A loop tryptophan, lying just beyond a stretch of strand, was the most distinctive residue of the site addressed on the target, a TIGR03667 family PPOX class F420-dependent oxidoreductase from a Chloroflexota bacterium. The binder was a 67-residue helical miniprotein. All structures and effects on binding described here were computed, not measured.

Target sequence, possibly one domain of the protein: MSDNIHDFEDLIRDSQFAWFTTVRADGQPQPTPVWFIWDGATFVIYSQPQAQKVRNLRANPKVALSFAGDDEGEEYLVVMGHAAIDAQAPAPKDNAAYMAKYSAGIANIDMTPDSFNATFSLAIRITPMRVRGE

Starting binder sequence: MEEKKREIAREVKRLLDELVEKGILTRRSAYTVFIGLGMVFDFEELDEHNEEMVKSAYNYLSGLLKQ

Computed backbone of the complex, before any changes:
């Protein structure tokens, strides 16, 4: 068991998605799958502005990101942290690491960088506070 | 509405599995695509705009089988 997120950078980098858990107004945890990028300090995800996860995190910034490295549960990471809307973050098409990771996926859902930018226009920055993993 | 989401998800999974079986997509790419579509309609209210995006993606993916 490690509590240092930097021990897990390969797992994070190699993961195609994470489970992003936010908390609803009634206290119910709500996990959703997300695309993400890790920059060595924070995570960025992009969302439609009206998504439930956005409403949740505006009311309660406490969130989790969960990564499963394999189907056997032998490698995993849970990041507990705070989410905030980051108006200063680049749009998806201007985030080079994000585009490098997901441009093929964007094309395969029949979108362009421009249409993806227009749809997933809200950047959410997640700052890790505590981690648990193996 | 939940039944419609489950039906759409089943159709998309079937299509992606076929694309992987035919070697058109890797399993990794198919997984990434499925998650990307989940960002559109899973845990969010399915509206006309989101439904249009899912239909557009489905038609694109179906077109790859005809190559």
């Amino acid at each position: 068991m490690s509590d240092n997120i930097h021990d897990f950078e390969d797992l994070i980098r190699d993961s195609q998605f994470a489970w992003f858990t936010t908390v609803r107004a009634d206290g119910q945890p709500q996990p959703t799958p997300v695309w993400f990028i890790w920059d060595g300090a924070t995570f960025v995800i992009y969302s439609q502005p009206q998504a439930q996860k956005v409403r949740n995190l505006r009311a309660n910034p406490k969130v989790a990101l969960s990564f499963a490295g394999d189907d056997e549960g032998e490698e995993y990471l849970v990041v507990m942290g705070h989410a905030a809307i980051d108006a200063q973050a680049p749009a998806p098409k201007d985030n080079a690491a994000y585009m490098a990771k997901y441009s093929a996926g964007i094309a395969n859902i029949d979108m362009t960088p421009d249409s993806f930018n227009a749809t997933f226009s809200l950047a959410i920055r997640i700052t890790p506070m505590r981690v648990r993993g193996e | 509405m939940e039944e419609k989401k489950r039906e759409i998800a089943r159709e998309v999974k079937r299509l992606l599995d076929e694309l992987v079986e035919k070697g058109i997509l890797t399993r990794r790419s198919a997984y990434t695509v499925f998650i990307g579509l989940g960002m559109v309609f899973d845990f969010e209210e399915l509206d006309e705009h989101n439904e249009e995006m899912v239909k557009s993606a489905y038609n694109y993916l179906s077109g790859l089988l005809k190559q």

In the starting design, the binder's second helix lay against target Trp35 and its neighbours, and the third helix met target Asn108, Ile109, Asp110 and Thr119. Each variant was made from the working design, the best at that point, and compared with it.

The first variant changed alanine 57 to glutamate and leucine 61 to arginine in the binder's third helix. Ala57 had rested on target Ile109, and Leu61 had grazed target Asn108. The pair was flagged for a large predicted loss of affinity, and the binder could no longer be placed reliably. A charge against the isoleucine may have been costly, but the two mutations were not separated.

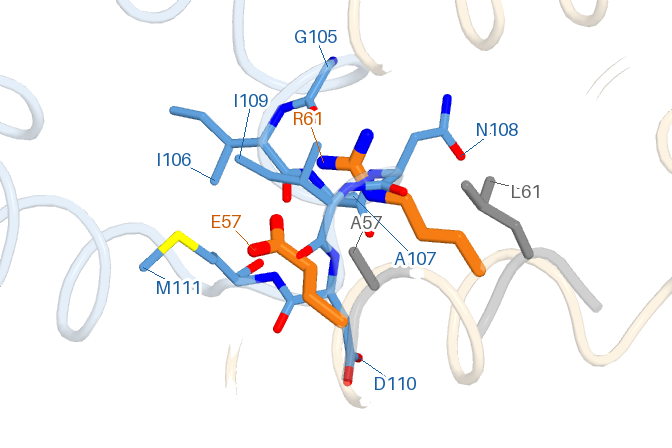
Alanine 57 to glutamate and leucine 61 to arginine, overlaid on the earlier pose near target Asn108 and Ile109, with old side chains gray, new ones orange and target residues blue. Dashes in these pictures mark polar contacts in a single prediction; the description keeps to bonds found in a majority of the models.

In the second helix, isoleucine 35 was changed to valine. The isoleucine had sat against target Phe17, Pro33, Val34 and Trp35. For this mutation, the model expected binding to rise, and the variant became the working design. Valine kept all the same partners, suggesting that a branched side chain one carbon smaller fitted this hydrophobic patch more comfortably.

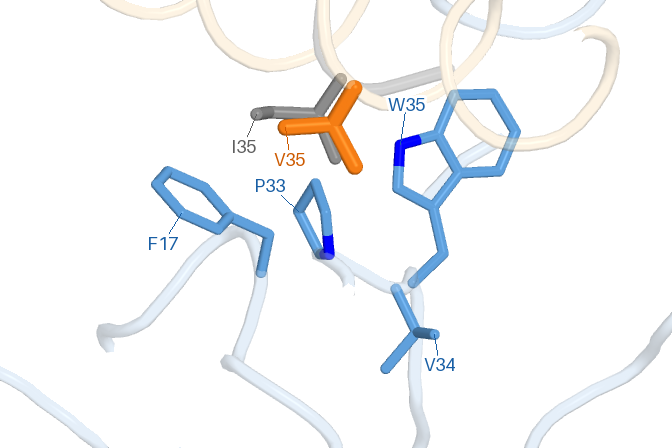
Isoleucine 35 to valine, with target Phe17, Pro33, Val34 and Trp35.

Glutamate 44, in the binder loop after the second helix, had leaned on target Gln52 and was changed to alanine. Following this mutation, the modelled complex showed severely impaired binding. Alanine found no lasting partner, the binder shifted, and the backbone of binder Met39 lost its hydrogen bond to target Gln48. The glutamate may have helped hold this particular design in position.

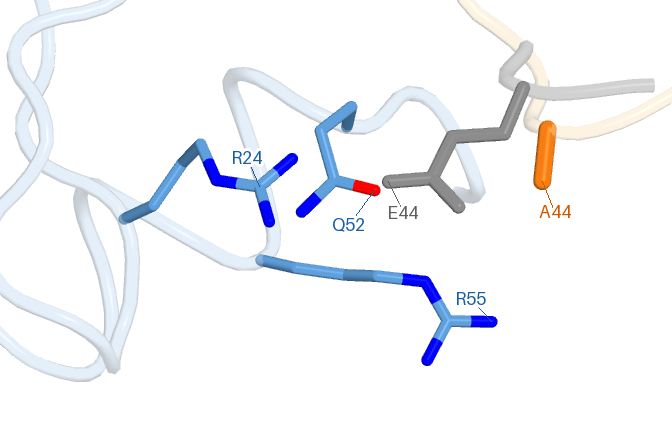
Glutamate 44 to alanine, with target Arg24, Gln52 and Arg55.

Tyrosine 60 of the third helix, which had covered target Asn108 and Asp110, was changed to leucine. The prediction flagged a large loss of affinity. Leucine retained only Asp110. Binder Val40 gained target Phe120, but binder Met39 and Asp42 parted from target Phe116 and Ala51, respectively. The broad, polar-tipped ring probably suited this polar surface better than a shorter aliphatic group.

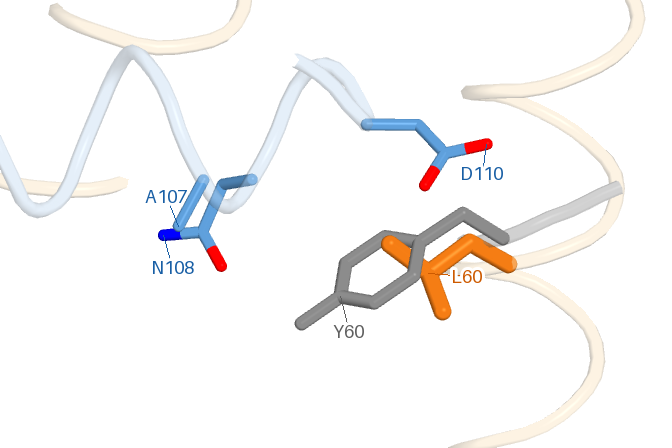
Tyrosine 60 to leucine, with target Ala107, Asn108 and Asp110.

Another variant combined phenylalanine 43 to glutamate with alanine 57 to valine. In the working design, the loop residue Phe43 had lain against target Gln48, Gln50 and Ala51, and Ala57 against target Ile109. The model expected binding to fall steeply. Glu43 made no persistent contact, and although Val57 still met Ile109, binder Leu37 no longer did. Loss of nonpolar contact in the loop was a plausible cause, though the valine could have contributed.

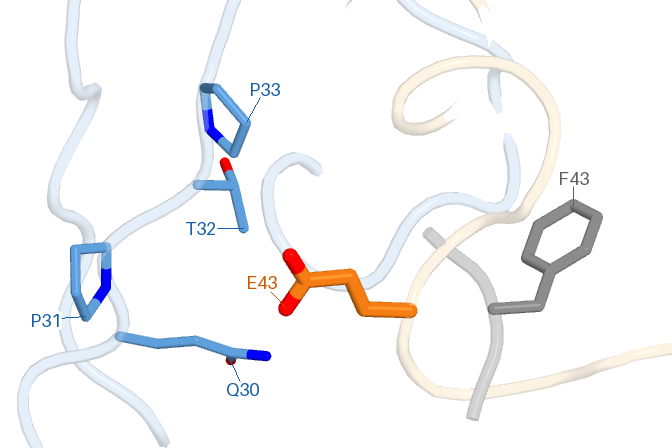
Phenylalanine 43 to glutamate, with the earlier binder overlaid on the new pose near target Gln30, Pro31, Thr32 and Pro33.

Leucine 37 to serine was paired with methionine 53 to arginine. Leu37, in the second helix, had contacted target Ile109, and Met53, in the third, target Thr119. Following these mutations, predicted binding was greatly impaired, and no dependable binding arrangement emerged. Both replaced a hydrophobic contact residue with a polar one, so either might have been responsible.

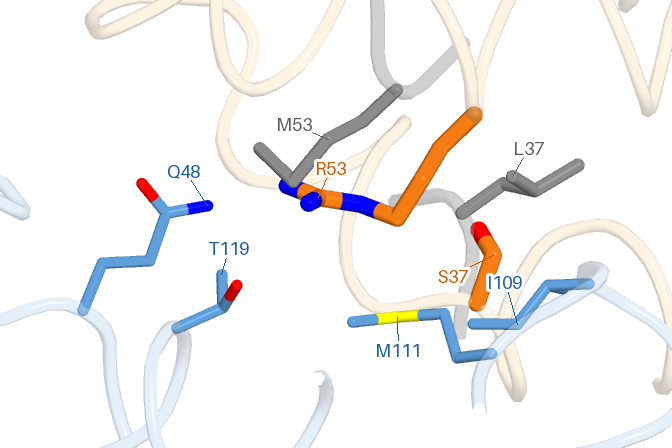
Leucine 37 to serine and methionine 53 to arginine, with target Gln48, Ile109, Met111 and Thr119.

Phenylalanine 43 was next changed to valine, removing the ring that had touched target Gln48, Gln50 and Ala51. This mutation was flagged for a predicted gain in affinity and was carried forward. Valine touched only Gln50, while binder Val40 gained target Phe120 and binder Asp42 left target Ala51. A compact nonpolar residue in the loop may have let the end of the second helix settle closer to the target's aromatic surface.

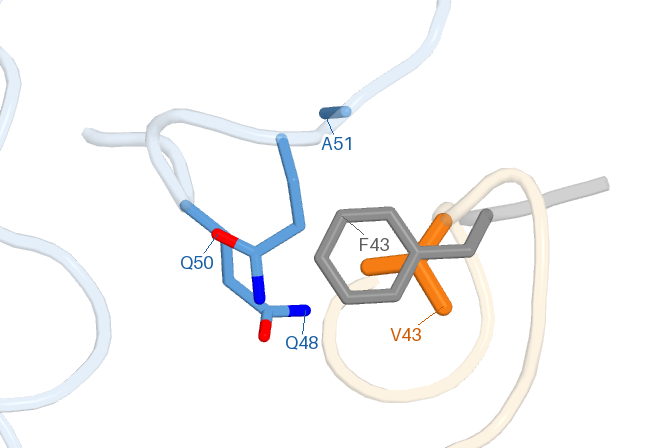
Phenylalanine 43 to valine, with target Gln48, Gln50 and Ala51.

The new valine 43, resting on target Gln50, was then changed to arginine. Here the model expected binding to fall sharply, and it could not position the binder with confidence. A long cationic side chain was probably hard to accommodate, particularly with target Lys53 nearby.

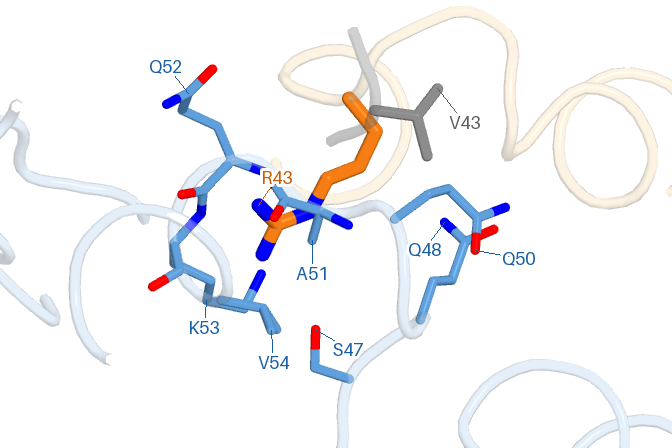
Valine 43 to arginine, overlaid on the earlier pose near target Gln48, Gln50, Ala51 and Lys53.

Arginine 28 to lysine was combined with glutamate 44 to alanine. Arg28, in the second helix, had hydrogen-bonded to the backbone of target Asp14 and touched target Gln16, while Glu44 by now formed a salt bridge with target Arg55. Following these mutations, the complex showed essentially unchanged predicted binding, and neither was adopted. Lysine kept Gln16 without the hydrogen bond, and alanine only brushed Arg55. The contacts did not explain why Ala44 was tolerated here after its earlier cost; the valine now at position 43 or the accompanying lysine may have mattered.

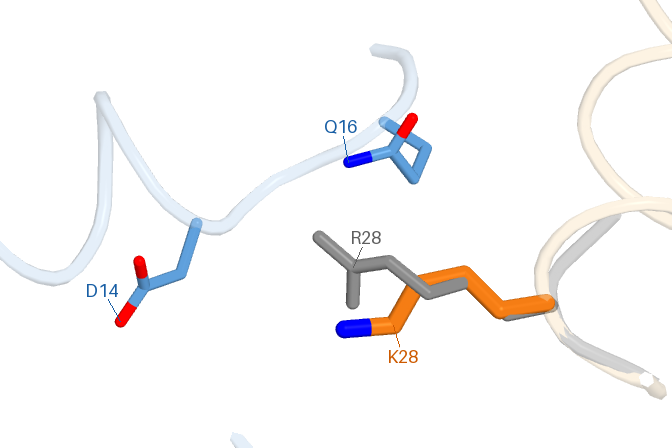
Arginine 28 to lysine, with target Asp14 and Gln16.

Valine 43 to threonine replaced a methyl with a hydroxyl in the side chain that had contacted target Gln50. The change was flagged for a large predicted loss of affinity. Threonine left Gln50 and made only a glancing contact with target Gln48. Because the two residues have nearly the same shape, the result suggested that nonpolar character mattered here, despite the polar neighbours.

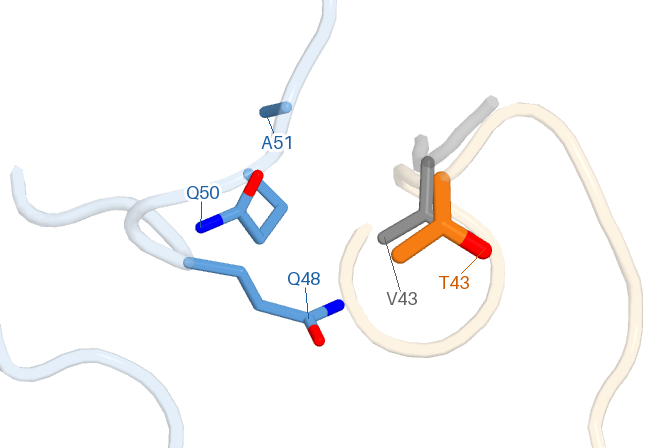
Valine 43 to threonine, with target Gln48, Gln50 and Ala51.

Methionine 39 of the second helix was changed to tyrosine. Its side chain had nestled among target Val34, Trp35, Phe116 and Phe120, and its backbone had hydrogen-bonded to target Gln48. For this mutation, binding was expected to drop substantially, and the model found no trustworthy placement for the binder. A pocket that accepted flexible methionine probably lacked room for a rigid ring bearing a hydroxyl.

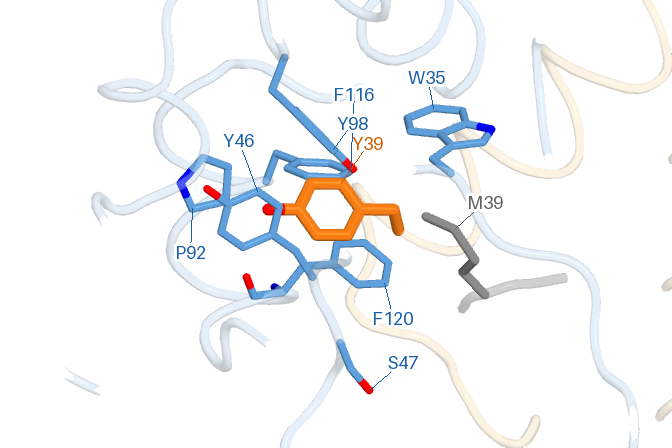
Methionine 39 to tyrosine, overlaid on the earlier pose near target Trp35, Tyr46, Tyr98, Phe116 and Phe120.

In the third helix, asparagine 50, which had hydrogen-bonded to target Gln48, was changed to histidine. The resulting complex showed about the same predicted binding, and the working design was retained. Histidine preserved that bond and added one to target Gln50. An extra hydrogen bond may have brought little net benefit because water can satisfy the same groups.

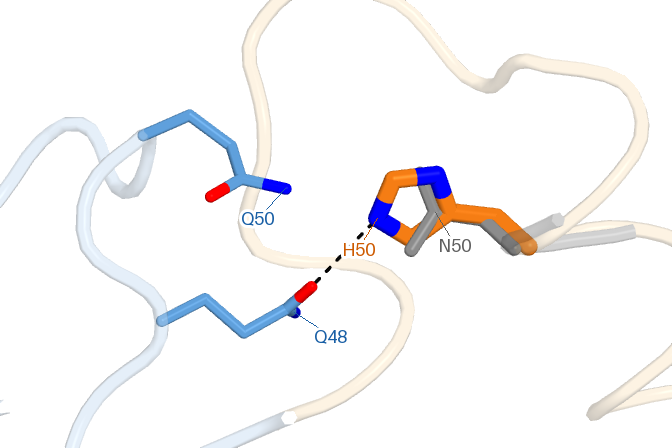
Asparagine 50 to histidine, with target Gln48 and Gln50.

Valine 35 of the binder, seated against target Phe17, Pro33, Val34 and Trp35, was changed to glutamate. The prediction flagged a large loss of affinity. Glutamate kept Phe17 and Pro33 but lost the other two, and binder Val40 separated from target Phe120. The carboxylate was likely a poor match for a hydrophobic patch offering no countercharge.

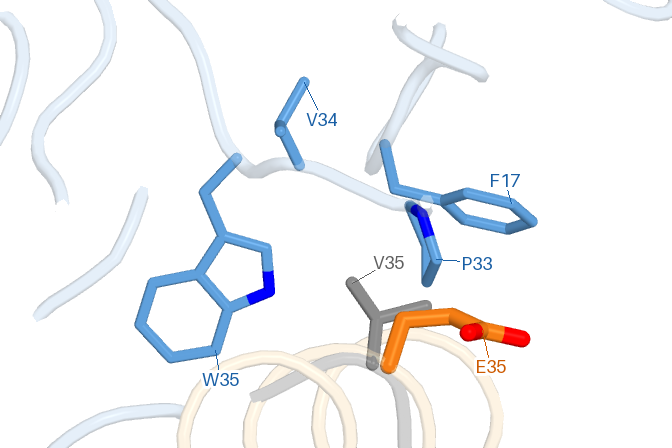
Valine 35 to glutamate, with target Phe17, Pro33, Val34 and Trp35.

Glycine 36 to aspartate was made together with glutamate 44 to aspartate. Gly36, in the second helix, had lightly touched target Trp35 and Ile109, and Glu44 had paired with target Arg55. The model expected a steep fall in binding and gave no reliable bound arrangement. Asp36 would have pushed a charge toward hydrophobic residues, and Asp44 had less reach toward the arginine, but their separate effects were unknown.

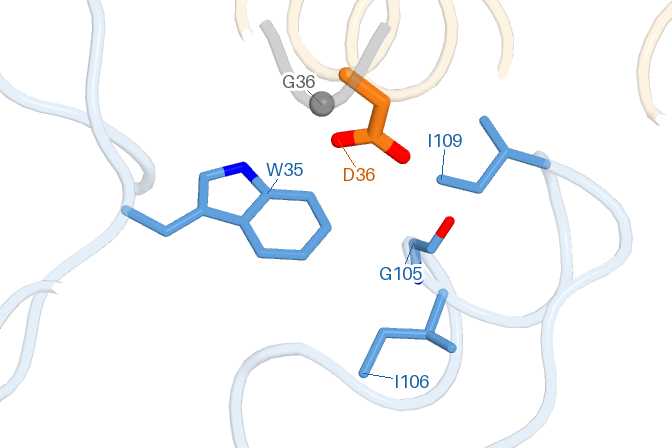
Glycine 36 to aspartate, with target Trp35, Gly105, Ile106 and Ile109.

At the end of the second helix, valine 40 to isoleucine was paired with phenylalanine 41 to leucine. Val40 had touched target Phe120 and hydrogen-bonded through its backbone to target Gln48, whereas Phe41 had no consistent partner on the target. Following these mutations, the modelled complex showed improved binding, and both entered the working design. Ile40 kept the valine's contacts and also reached target Met111, while Leu41 remained unengaged. Binder Glu44 and Leu61 gained contacts with target Gln52 and Asn108, respectively. Fuller hydrophobic packing at position 40 was a reasonable explanation, although an indirect effect of Leu41 could not be excluded.

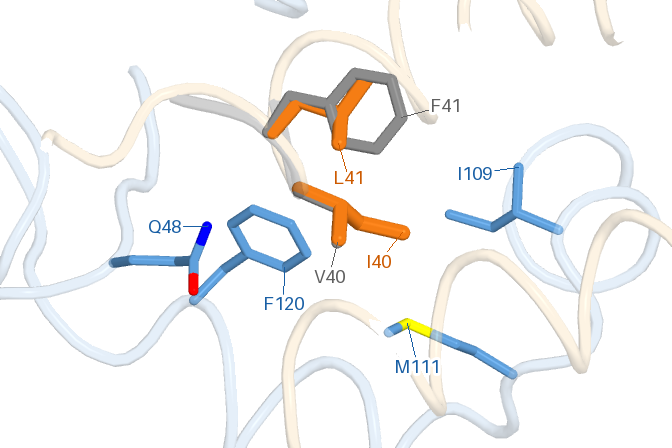
Valine 40 to isoleucine and phenylalanine 41 to leucine, with target Gln48, Ile109, Met111 and Phe120.

Alanine 57, which had rested on target Ile109, was changed to leucine. The mutation was flagged as roughly neutral for predicted affinity and was not kept. Leucine still met Ile109, and binder His49 and Tyr60 formed new hydrogen bonds to target Thr119 and Asn108, respectively. However, binder Leu37 lost Ile109, and binder Ile40 lost target Met111 and Phe120. The added bulk appeared to trade second-helix contacts for third-helix ones.

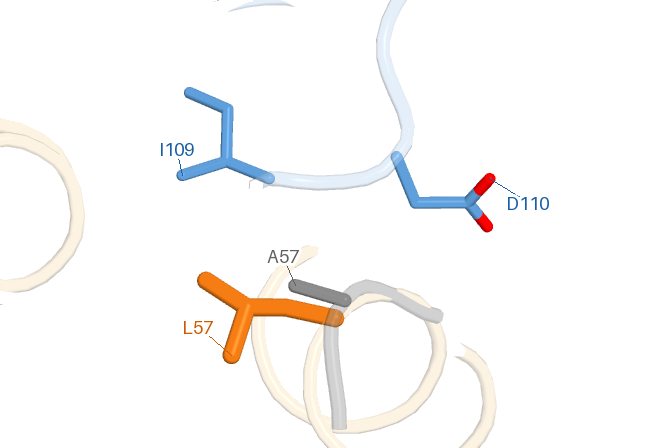
Alanine 57 to leucine, with target Ile109 and Asp110.

Glutamate 44 to histidine was combined with serine 56 to asparagine. Glu44 had touched target Gln52 and formed the salt bridge with target Arg55, and Ser56, in the third helix, had hydrogen-bonded to target Asp110. For this pair, the model expected binding to fall markedly, and the binder's position became uncertain. Histidine could not supply the negative charge, and asparagine may have been too long to preserve the serine's bond; neither was tested alone.

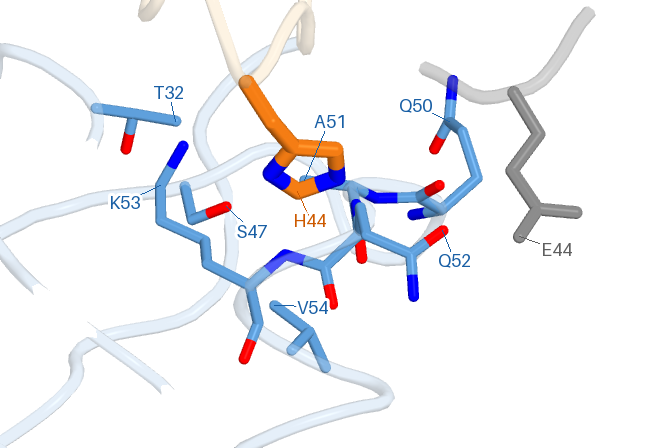
Glutamate 44 to histidine, overlaid on the earlier pose near target Gln50, Ala51, Gln52 and Lys53.

Glycine 36, in marginal contact with target Trp35 and Ile109, was changed to glutamine. Following this mutation, predicted binding was severely impaired. Glutamine itself contacted target Trp35, Ile109, Phe116 and Phe120, but binder Met39, Ile40 and Glu44 lost target Phe116, Met111 and Gln52, respectively. The polar side chain probably acted as a wedge where glycine had allowed the helix to lie close.

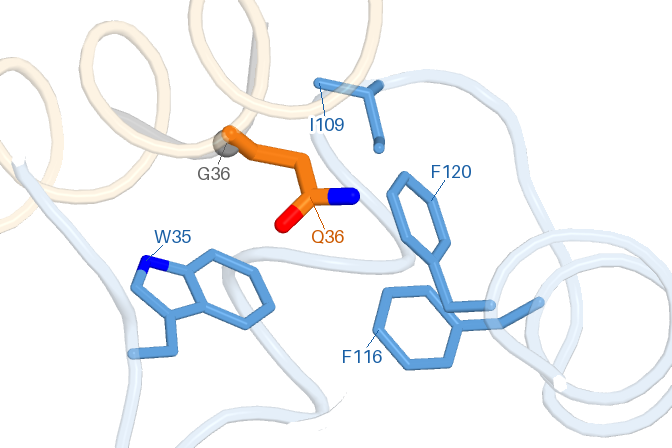
Glycine 36 to glutamine, with target Trp35, Ile109, Phe116 and Phe120.

The best design overall carried isoleucine 35 to valine, valine 40 to isoleucine, phenylalanine 41 to leucine and phenylalanine 43 to valine. Its predicted binding was far better than that of the starting design, and its interface was modelled with confidence.

Final binder sequence: MEEKKREIAREVKRLLDELVEKGILTRRSAYTVFVGLGMILDVEELDEHNEEMVKSAYNYLSGLLKQ

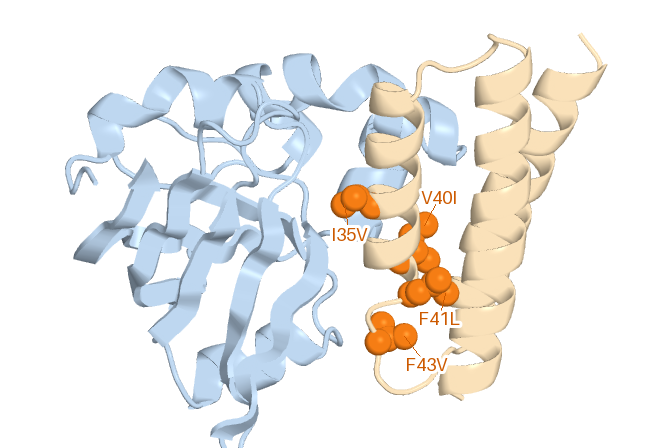
The whole final complex, with the target pale blue, the binder pale orange and side chains differing from the start as orange spheres.

Taken together, the predictions favored a closely fitted hydrophobic face on the binder's second helix. This meant a small branched residue at position 35 against target Phe17, Pro33, Val34 and Trp35, glycine at 36, and flexible methionine at 39 among target Val34, Trp35, Phe116 and Phe120. Isoleucine at 40, tested only alongside Leu41, extended this face to target Met111. Binder Leu37 and Ala57 covered target Ile109, and enlarging position 57 brought no predicted benefit.

Around that core, the predictions favored compact, nonpolar valine at binder position 43 beside target Gln50, and tyrosine at 60 over target Asn108 and Asp110. Glutamate at 44, facing target Arg55, was the safer choice, although one variant tolerated its removal. The substitutions to avoid were polar or charged residues at 35, 36 and 43, tyrosine at 39, and leucine at 60, since their predicted costs were large even when the new side chain made more contacts than the old.